# Side-chain replacements in a nanobody against EthD

The target was the EthD protein from Micrococcales: MDHASTGLLIVTTTPAPGVSEPDFHRWYDEVHVPELRQRVPGIESVERYRGSDAEHPTRFVAVYRISRPANDVLADMRTPGVPGAAAFVDVAAHPPVIAGFDAIG

The starting nanobody, numbered sequentially along its chain, was: QVQLVETGGGLVQAGGSLRLSCVASGGTDSIFVIGWFRQAPGKERDFVAGIRIGDGITYYQDSVKGRFTISRDNAKNTVYLQMNSLKPEDTAVYYCKATMEGFYFGLLFETVWGRGTLVTVSS

Here is the predicted structure of the unmutated complex.
């Protein structure tokens, strides 16, 4: 039993053109994160941060603490037909970046 | 298999105009956004302009706003980039990029690039 395999999922996003920051955060916190946690086992917590780079003032990151191997969490996230994100997230100028990390140990 | 072909590149003097075309074929119903990027020698590809297919919303890099216009001809599956008031710093290979809906709760989108078309702006 490898309960020590705590990890992170790091997701960087930028709001889509025309989407206000309050609307982006409301969707992210009230729709996106709850749906993800309902469908993907092993997500323990989510913390969200604004990027500090003045050249990218609307870059946001979600840091998910996970209790399963990162590649297994990512595999469970391959869910086609999850609507909504394409309307809220910039997919052209600053597309999302998703990366998984396992604890060293 | 979406494919993109850029045309319209060439040599133009500073202050001039040029219109680039990006023709999309194959599976084009899945395309959500078409955008233009450019790569100057020794630099990374930079976003220039994009158009969202469903509602036609356009967006531009600040350095080209007011000079460049992106538009779409729905009947021909073609996106245009009208480039006015060209400057030598606009010299680059211009690439068309198509973005399709994808995976990971809609956060990873599949993309296709065109082969590029060279724009040279002489002073």
């Amino acid at each position: 039993m490898d309960h020590a395999s705590t990890g992170l999922l790091i997701v960087t996003t930028t709001p889509a053109p025309g989407v206000s920051e309050p609307d982006f955060h409301r969707w992210y916190d009230e729709v996106h994160v709850p749906e993800l946690r309902q469908r993907v086992p092993g997500i323990e917590s989510v913390e969200r941060y604004r990027g500090s780079d003045a050249e990218h003032p609307t870059r946001f990151v979600a840091v998910y603490r996970i209790s399963r191997p990162a590649n297994d969490v990512l595999a469970d996230m391959r869910t086609p037909g999850v609507p909504g994100a394409a309307a809220f997230v910039d997919v052209a100028a600053h597309p999302p970046v998703i990366a998984g990390f396992d604890a060293i140990g | 298999q979406v494919q993109l072909v850029e045309t319209g590149g060439g040599l133009v003097q500073a202050g001039g105009s040029l219109r680039l075309s990006c023709v999309a074929s194959g599976g084009t119903d899945s395309i959500f956004v078409i955008g233009w990027f450019r790569q100057a020698p020794g630099k990374e590809r930079d976003f220039v302009a994009g158009i969202r297919i469903g509602d036609g919303i356009t967006y531009y890099q600040d350095s080209v706003k007011g000079r460049f216009t992106i538009s779409r001809d729905n009947a021909k599956n073609t996106v245009y980039l009208q480039m006015n008031s060209l400057k030598p710093e606009d010299t680059a290979v211009y690439y068309c990029k198509a973005t399709m809906e994808g995976f990971y709760f809609g956060l990873l989108f599949e993309t296709v690039w065109g082969r590029g078309t060279l724009v040279t702006v002489s002073s």

Every structure and outcome here was predicted by computation, and none was measured.

## Arg52Lys/Leu107Asn

After Arg52Lys/Leu107Asn, the binder showed a loss in predicted affinity relative to the starting sequence. Its CDR2 Arg52 had only grazed the target, while CDR3 Leu107 lay against target His32. Losing that hydrophobic contact may have mattered, but the variant could not be placed reliably.

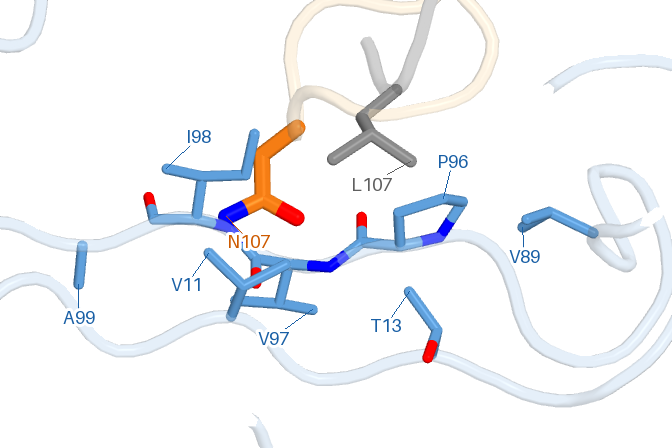
Leu107Asn overlaid on the earlier pose, with the old side chain gray, the new one orange, and target residues including Val89, Pro96 and Ile98 blue. Only one of the repeated predictions is pictured each time, with dashes for its possible hydrogen bonds; the text counts only contacts that most of the models share.

## Val33Trp/Tyr104Trp

The Val33Trp/Tyr104Trp form was predicted to grip the target far less tightly. CDR1 Val33 had touched target Val91, and CDR3 Tyr104 had met target Leu74, Met77 and Ile98. Perhaps the tryptophans were too bulky, though no dependable structure emerged to show it.

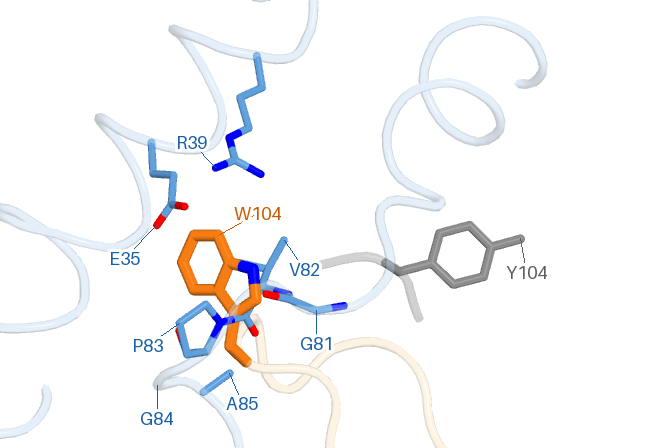
Tyr104Trp overlaid on the earlier pose, near target Glu35, Arg39 and Pro83.

## Phe105Leu/Leu108Ile

Relative to the starting sequence, Phe105Leu/Leu108Ile strengthened the modelled association. In CDR3, Leu105 kept contact with the target's helical Glu35, Leu36 and Arg39 and added a backbone hydrogen bond to target Thr79, while Ile108 reached target Arg78. Neighbouring binder residues also gained backbone bonds, suggesting a better-seated loop. This variant became the parent sequence.

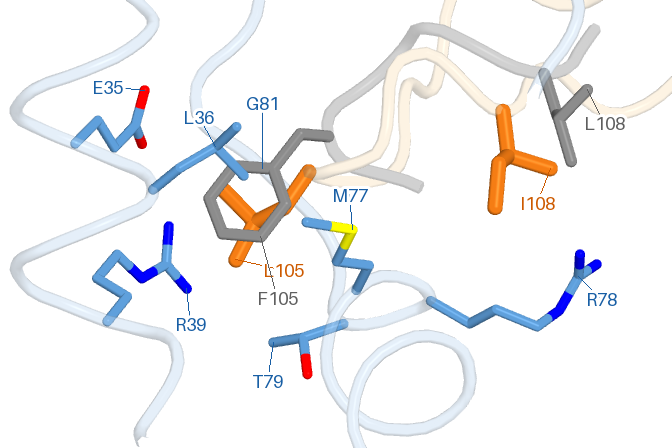
Phe105Leu/Leu108Ile with target Leu36, Arg39, Arg78 and Thr79.

## Arg52Glu/Thr99Leu/Phe103Gly

With Arg52Glu/Thr99Leu/Phe103Gly, the binder's predicted hold tightened. In CDR3, Leu99 added target Pro95 to its Val91 contact, while Gly103 gave up packing and a backbone bond around target Gly81. Binder Glu52 remained peripheral. The added hydrophobic contact may have helped, but no replacement was isolated. All three were carried forward.

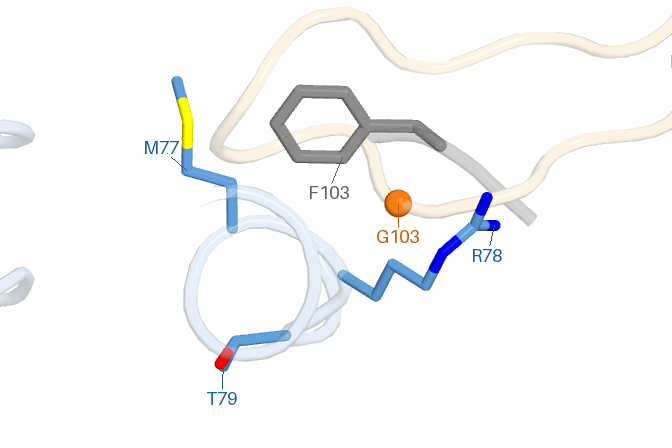
Phe103Gly near target Met77, Arg78 and Thr79, with the old binder superimposed.

## Phe32Trp/Tyr104His

Introduced into this binder, Phe32Trp/Tyr104His was a large setback for predicted binding. CDR1 Trp32 retained target Ala86 and Val91, whereas binder residue 104 traded target Ala86 for Gly81. Histidine may have been too polar there, though these modest changes hardly explained so large a loss.

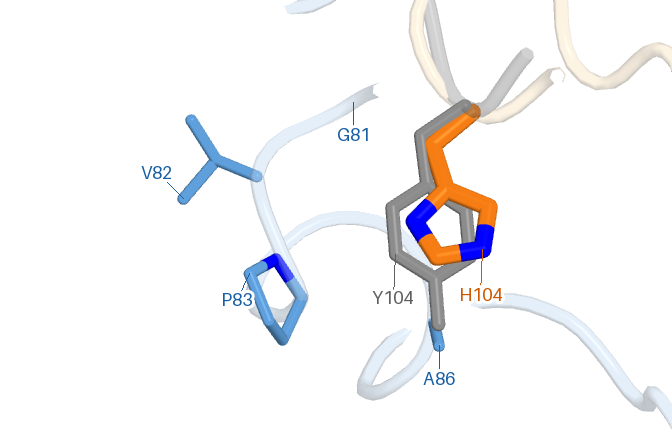
Tyr104His with target Gly81, Pro83 and Ala86.

## Leu99Thr/Gly103Trp

The binder bearing Leu99Thr/Gly103Trp was predicted to engage the target far less tightly than the parent sequence. Thr99 lost target Val91, and Trp103 leaned on target Arg78. The binder shifted, possibly to accommodate the indole, and its Leu105 left target Glu35 and Arg39.

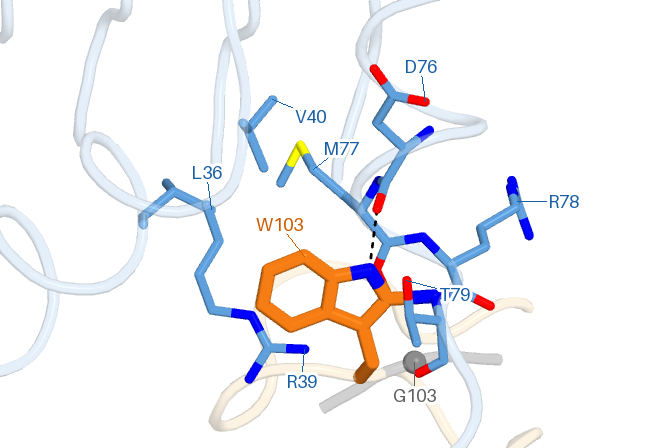
Gly103Trp with target Arg39, Met77 and Arg78.

## Tyr59His/Gly106Asp

After Tyr59His/Gly106Asp, computed affinity fell below that of the parent sequence. CDR2 His59 kept target Ala92 but lost Pro17. CDR3 Asp106 touched target Met77 without the backbone bond glycine had made, suggesting that a charged, less flexible residue fitted poorly.

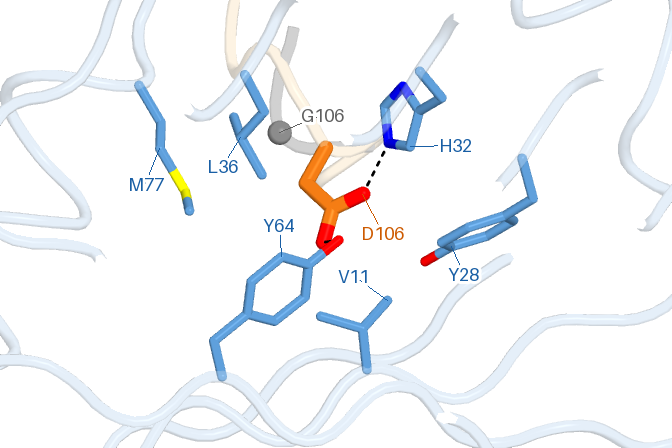
Gly106Asp with target His32, Leu36 and Met77.

## Gly103Gln/Leu105Val/Ile108Asp

The Gly103Gln/Leu105Val/Ile108Asp form gripped less tightly in the prediction. Gln103 and Val105 made backbone bonds to target Gly81 and Thr79, respectively, and Asp108 formed a salt bridge with target Arg78. These gains apparently failed to offset lost packing, including that of Ile108 against target Met77 and Ile98.

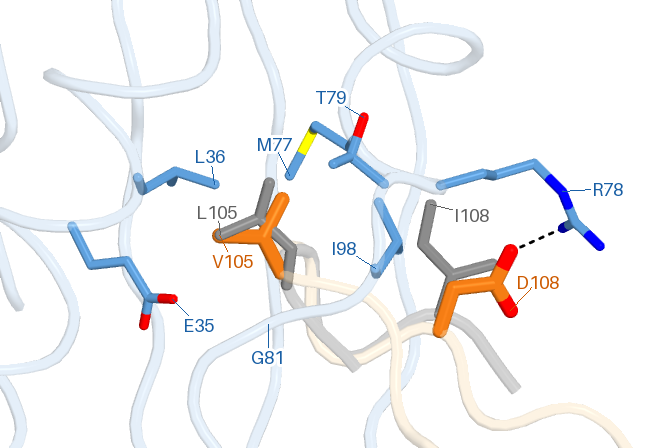
Leu105Val/Ile108Asp with target Leu36, Met77, Arg78 and Ile98.

## Gly106Asp/Leu107Met/Glu110Leu

Relative to the parent sequence, Gly106Asp/Leu107Met/Glu110Leu greatly weakened the predicted association. Three likely CDR3 anchors vanished together: Gly106's backbone bond to target Met77, Leu107's packing among target Trp27, His32, Val89 and Pro96, and Glu110's salt bridge to target Arg78. The binder also changed position.

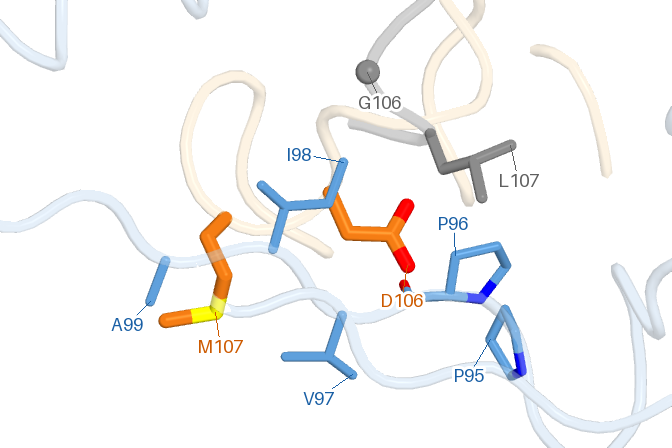
Gly106Asp/Leu107Met near target Pro96 and Ile98, with the old binder superimposed.

## Leu99Pro/Ile108Ala

With Leu99Pro/Ile108Ala, the modelled hold loosened sharply, and no trustworthy binding arrangement was found. Proline may have distorted the base of CDR3, where leucine had met target Val91 and Pro95. Alanine was probably too short to replace isoleucine against target Met77, Arg78 and Ile98.

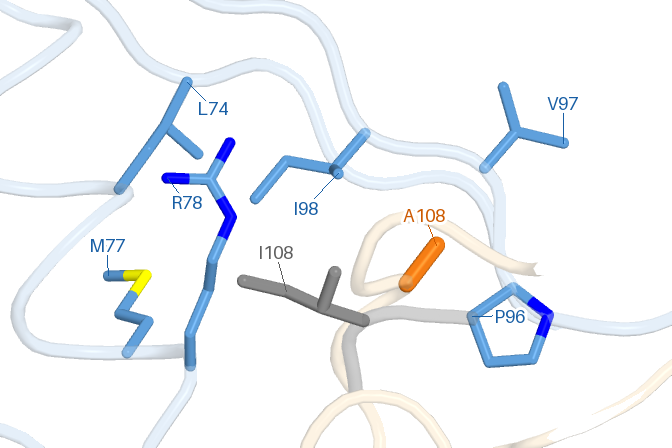
Ile108Ala with target Met77, Arg78 and Ile98.

## Leu99Thr/Gly103Trp/Leu105Gly

Leu99Thr/Gly103Trp/Leu105Gly was a major setback for predicted binding. Thr99 only brushed its target partners, and Trp103 met target Pro80. Gly105 made a backbone bond to target Met77 but had no side chain to cover target Glu35, Leu36 and Arg39, a plausible part of the cost.

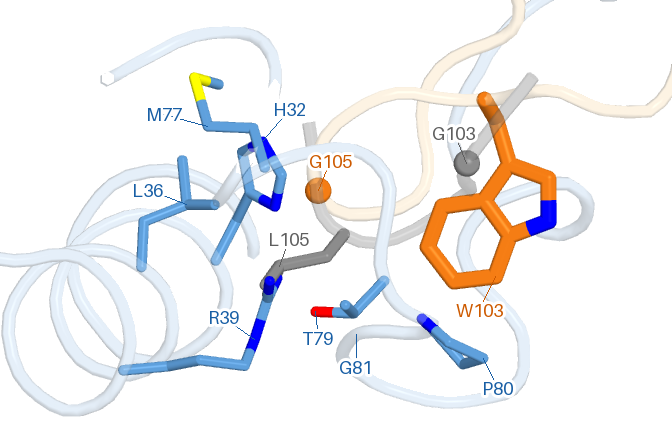
Gly103Trp/Leu105Gly with target Leu36, Arg39, Met77 and Pro80.

## Gly103Trp/Leu105Phe/Ile108Leu

The binder bearing Gly103Trp/Leu105Phe/Ile108Leu was computed to engage much less tightly than the parent sequence. In a shifted pose, Trp103 made backbone bonds to target Thr79 and Val82. However, Phe105 left the target helix for Val82, and Leu108 made little contact. Lost packing seemingly outweighed the new bonds.

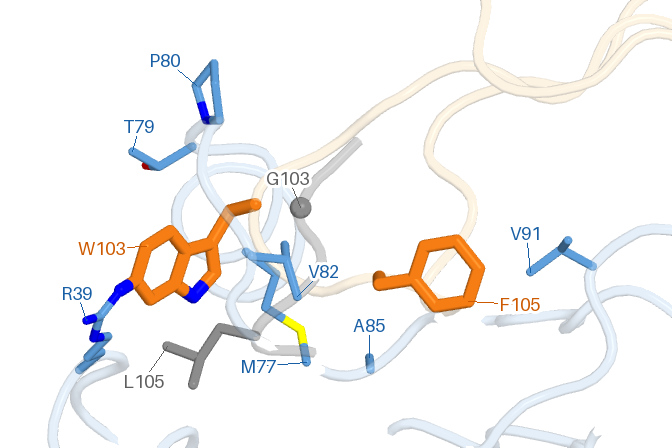
Gly103Trp/Leu105Phe near target Thr79, Pro80 and Val82, with the old binder superimposed.

## Glu101Asp/Phe109Tyr

After Glu101Asp/Phe109Tyr, the binder lost predicted affinity. CDR3 residue 101 had no lasting target contact in either form. Tyr109 kept target Pro96 and added Val91, so local contacts did not explain the result, although binder Gly106 lost its bond to target Met77.

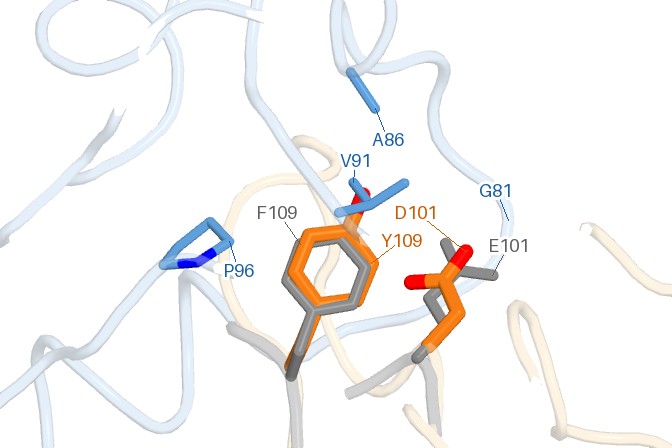
Glu101Asp/Phe109Tyr with target Ala86, Val91 and Pro96.

## Leu105Val/Gly106Glu/Leu107Val

The Leu105Val/Gly106Glu/Leu107Val form was predicted to grip far less tightly. Val105 disengaged, Glu106 bonded to target His32 instead of Met77, and Val107 moved to target Met77 and Ile98. The shorter, branched valines may have been unable to fill the sites the leucines had occupied.

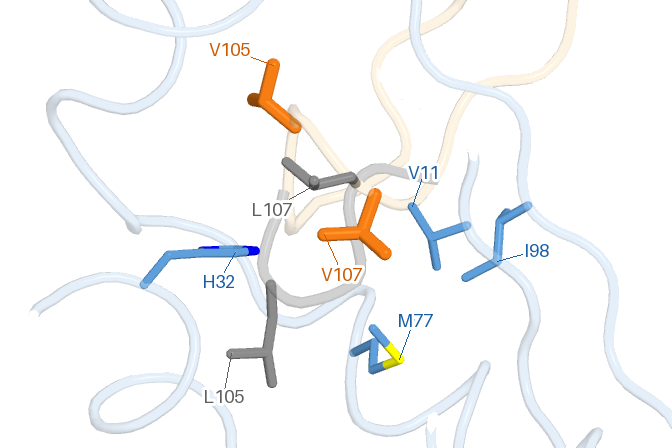
Leu105Val/Leu107Val near target His32, Met77 and Ile98, with the old binder superimposed.

## Tyr104Phe/Thr111Ser

Relative to the parent sequence, Tyr104Phe/Thr111Ser strengthened the computed association. Phe104 kept target Ala86 and added Val82 and Pro83, nonpolar neighbours that may have suited a ring without a hydroxyl. CDR3 residue 111 made no stable contact before or after, though an indirect contribution remained possible. Both replacements were retained.

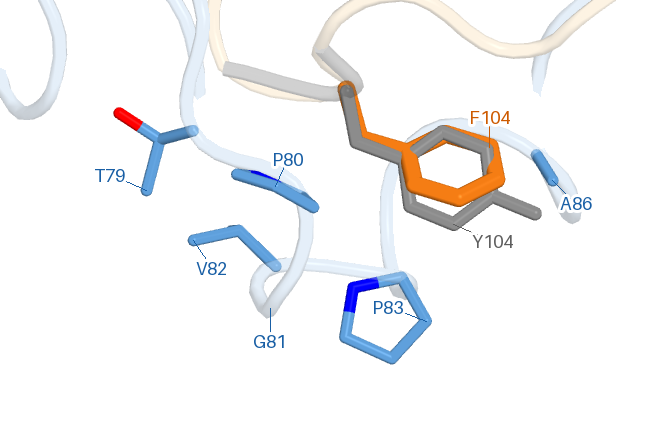
Tyr104Phe with target Val82, Pro83 and Ala86.

## Tyr59Asp/Leu99Val/Gly103Asn

With Tyr59Asp/Leu99Val/Gly103Asn, the predicted hold tightened. The binder resettled: Asn103 made a backbone bond to target Gly81, Phe104 moved onto target Arg78, and Leu105 gained backbone bonds to target Met77 and Thr79. This may have compensated for Val99 losing target Pro95 and for Asp59 approaching the like-charged target Asp90. The variant became the parent sequence.

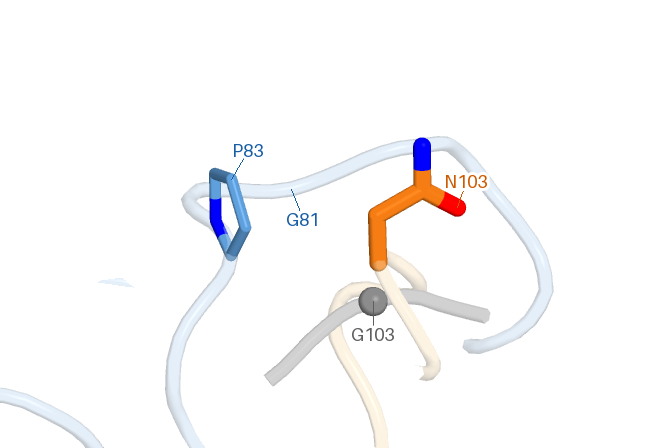
Gly103Asn near target Gly81 and Pro83, with the old binder superimposed.

## Asp59Gly/Val99Ile/Phe104Leu

Introduced into this binder, Asp59Gly/Val99Ile/Phe104Leu was a setback for modelled binding. Ile99 added target Ala92 and Leu104 added target Thr79, while Gly59 removed the like-charge pairing but lost target Pro17. Binder Leu107 and Ile108 also lost target Tyr28 and Met77, respectively, which may have outweighed the gains.

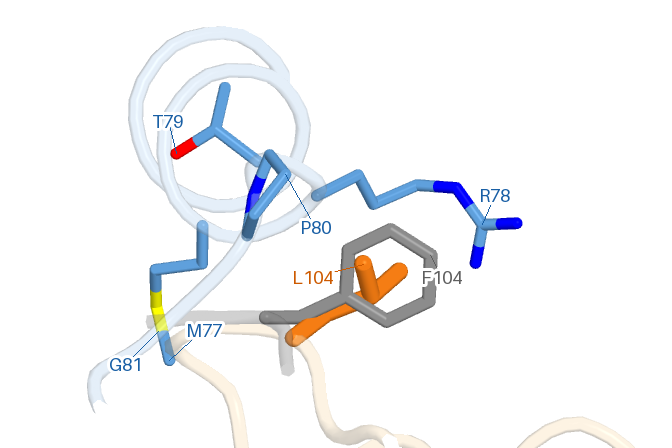
Phe104Leu with target Met77, Arg78 and Thr79.

## What EthD wanted from a binder

The best design carried Arg52Glu/Tyr59Asp/Thr99Val/Phe103Asn/Tyr104Phe/Phe105Leu/Leu108Ile/Thr111Ser and was predicted to bind far better than the starting nanobody, with a confidently modelled interface.

Its sequence was: QVQLVETGGGLVQAGGSLRLSCVASGGTDSIFVIGWFRQAPGKERDFVAGIEIGDGITDYQDSVKGRFTISRDNAKNTVYLQMNSLKPEDTAVYYCKAVMEGNFLGLIFESVWGRGTLVTVSS

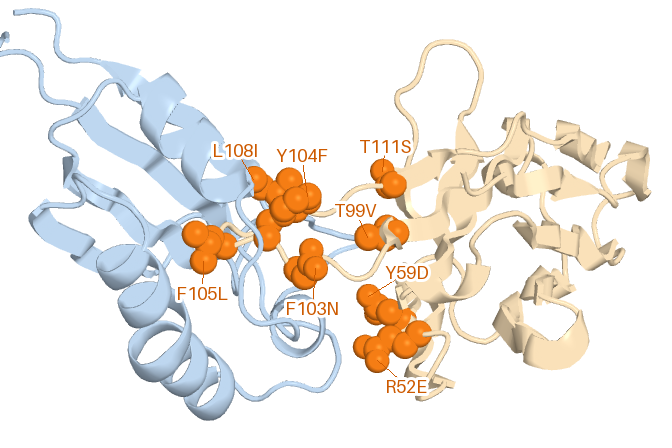
The final complex, with the target pale blue, the binder pale orange and side chains differing from the start as orange spheres.

Because replacements always came in groups, preferences at single positions remained inferences. The predictions favored a largely hydrophobic CDR3, with Leu105 against target Glu35, Leu36 and Arg39, Leu107 against target Trp27, Tyr28 and His32, and Ile108 against target Met77 and Arg78. Phenylalanines suited binder positions 104 and 109, and Glu110 supplied a countercharge for target Arg78. Binder Val33, Val99 and framework Phe47 covered the nonpolar target stretch from Val91 to Ala93.

The predictions also favored backbone hydrogen bonds from binder Asn103, Leu105 and Gly106 to the target segment between Met77 and Gly81. They disfavored binders with tryptophan at 103, tryptophan or histidine at 104, acidic residues at 106 or 108, proline at 99, or side chains smaller than leucine at 105, 107 or 108.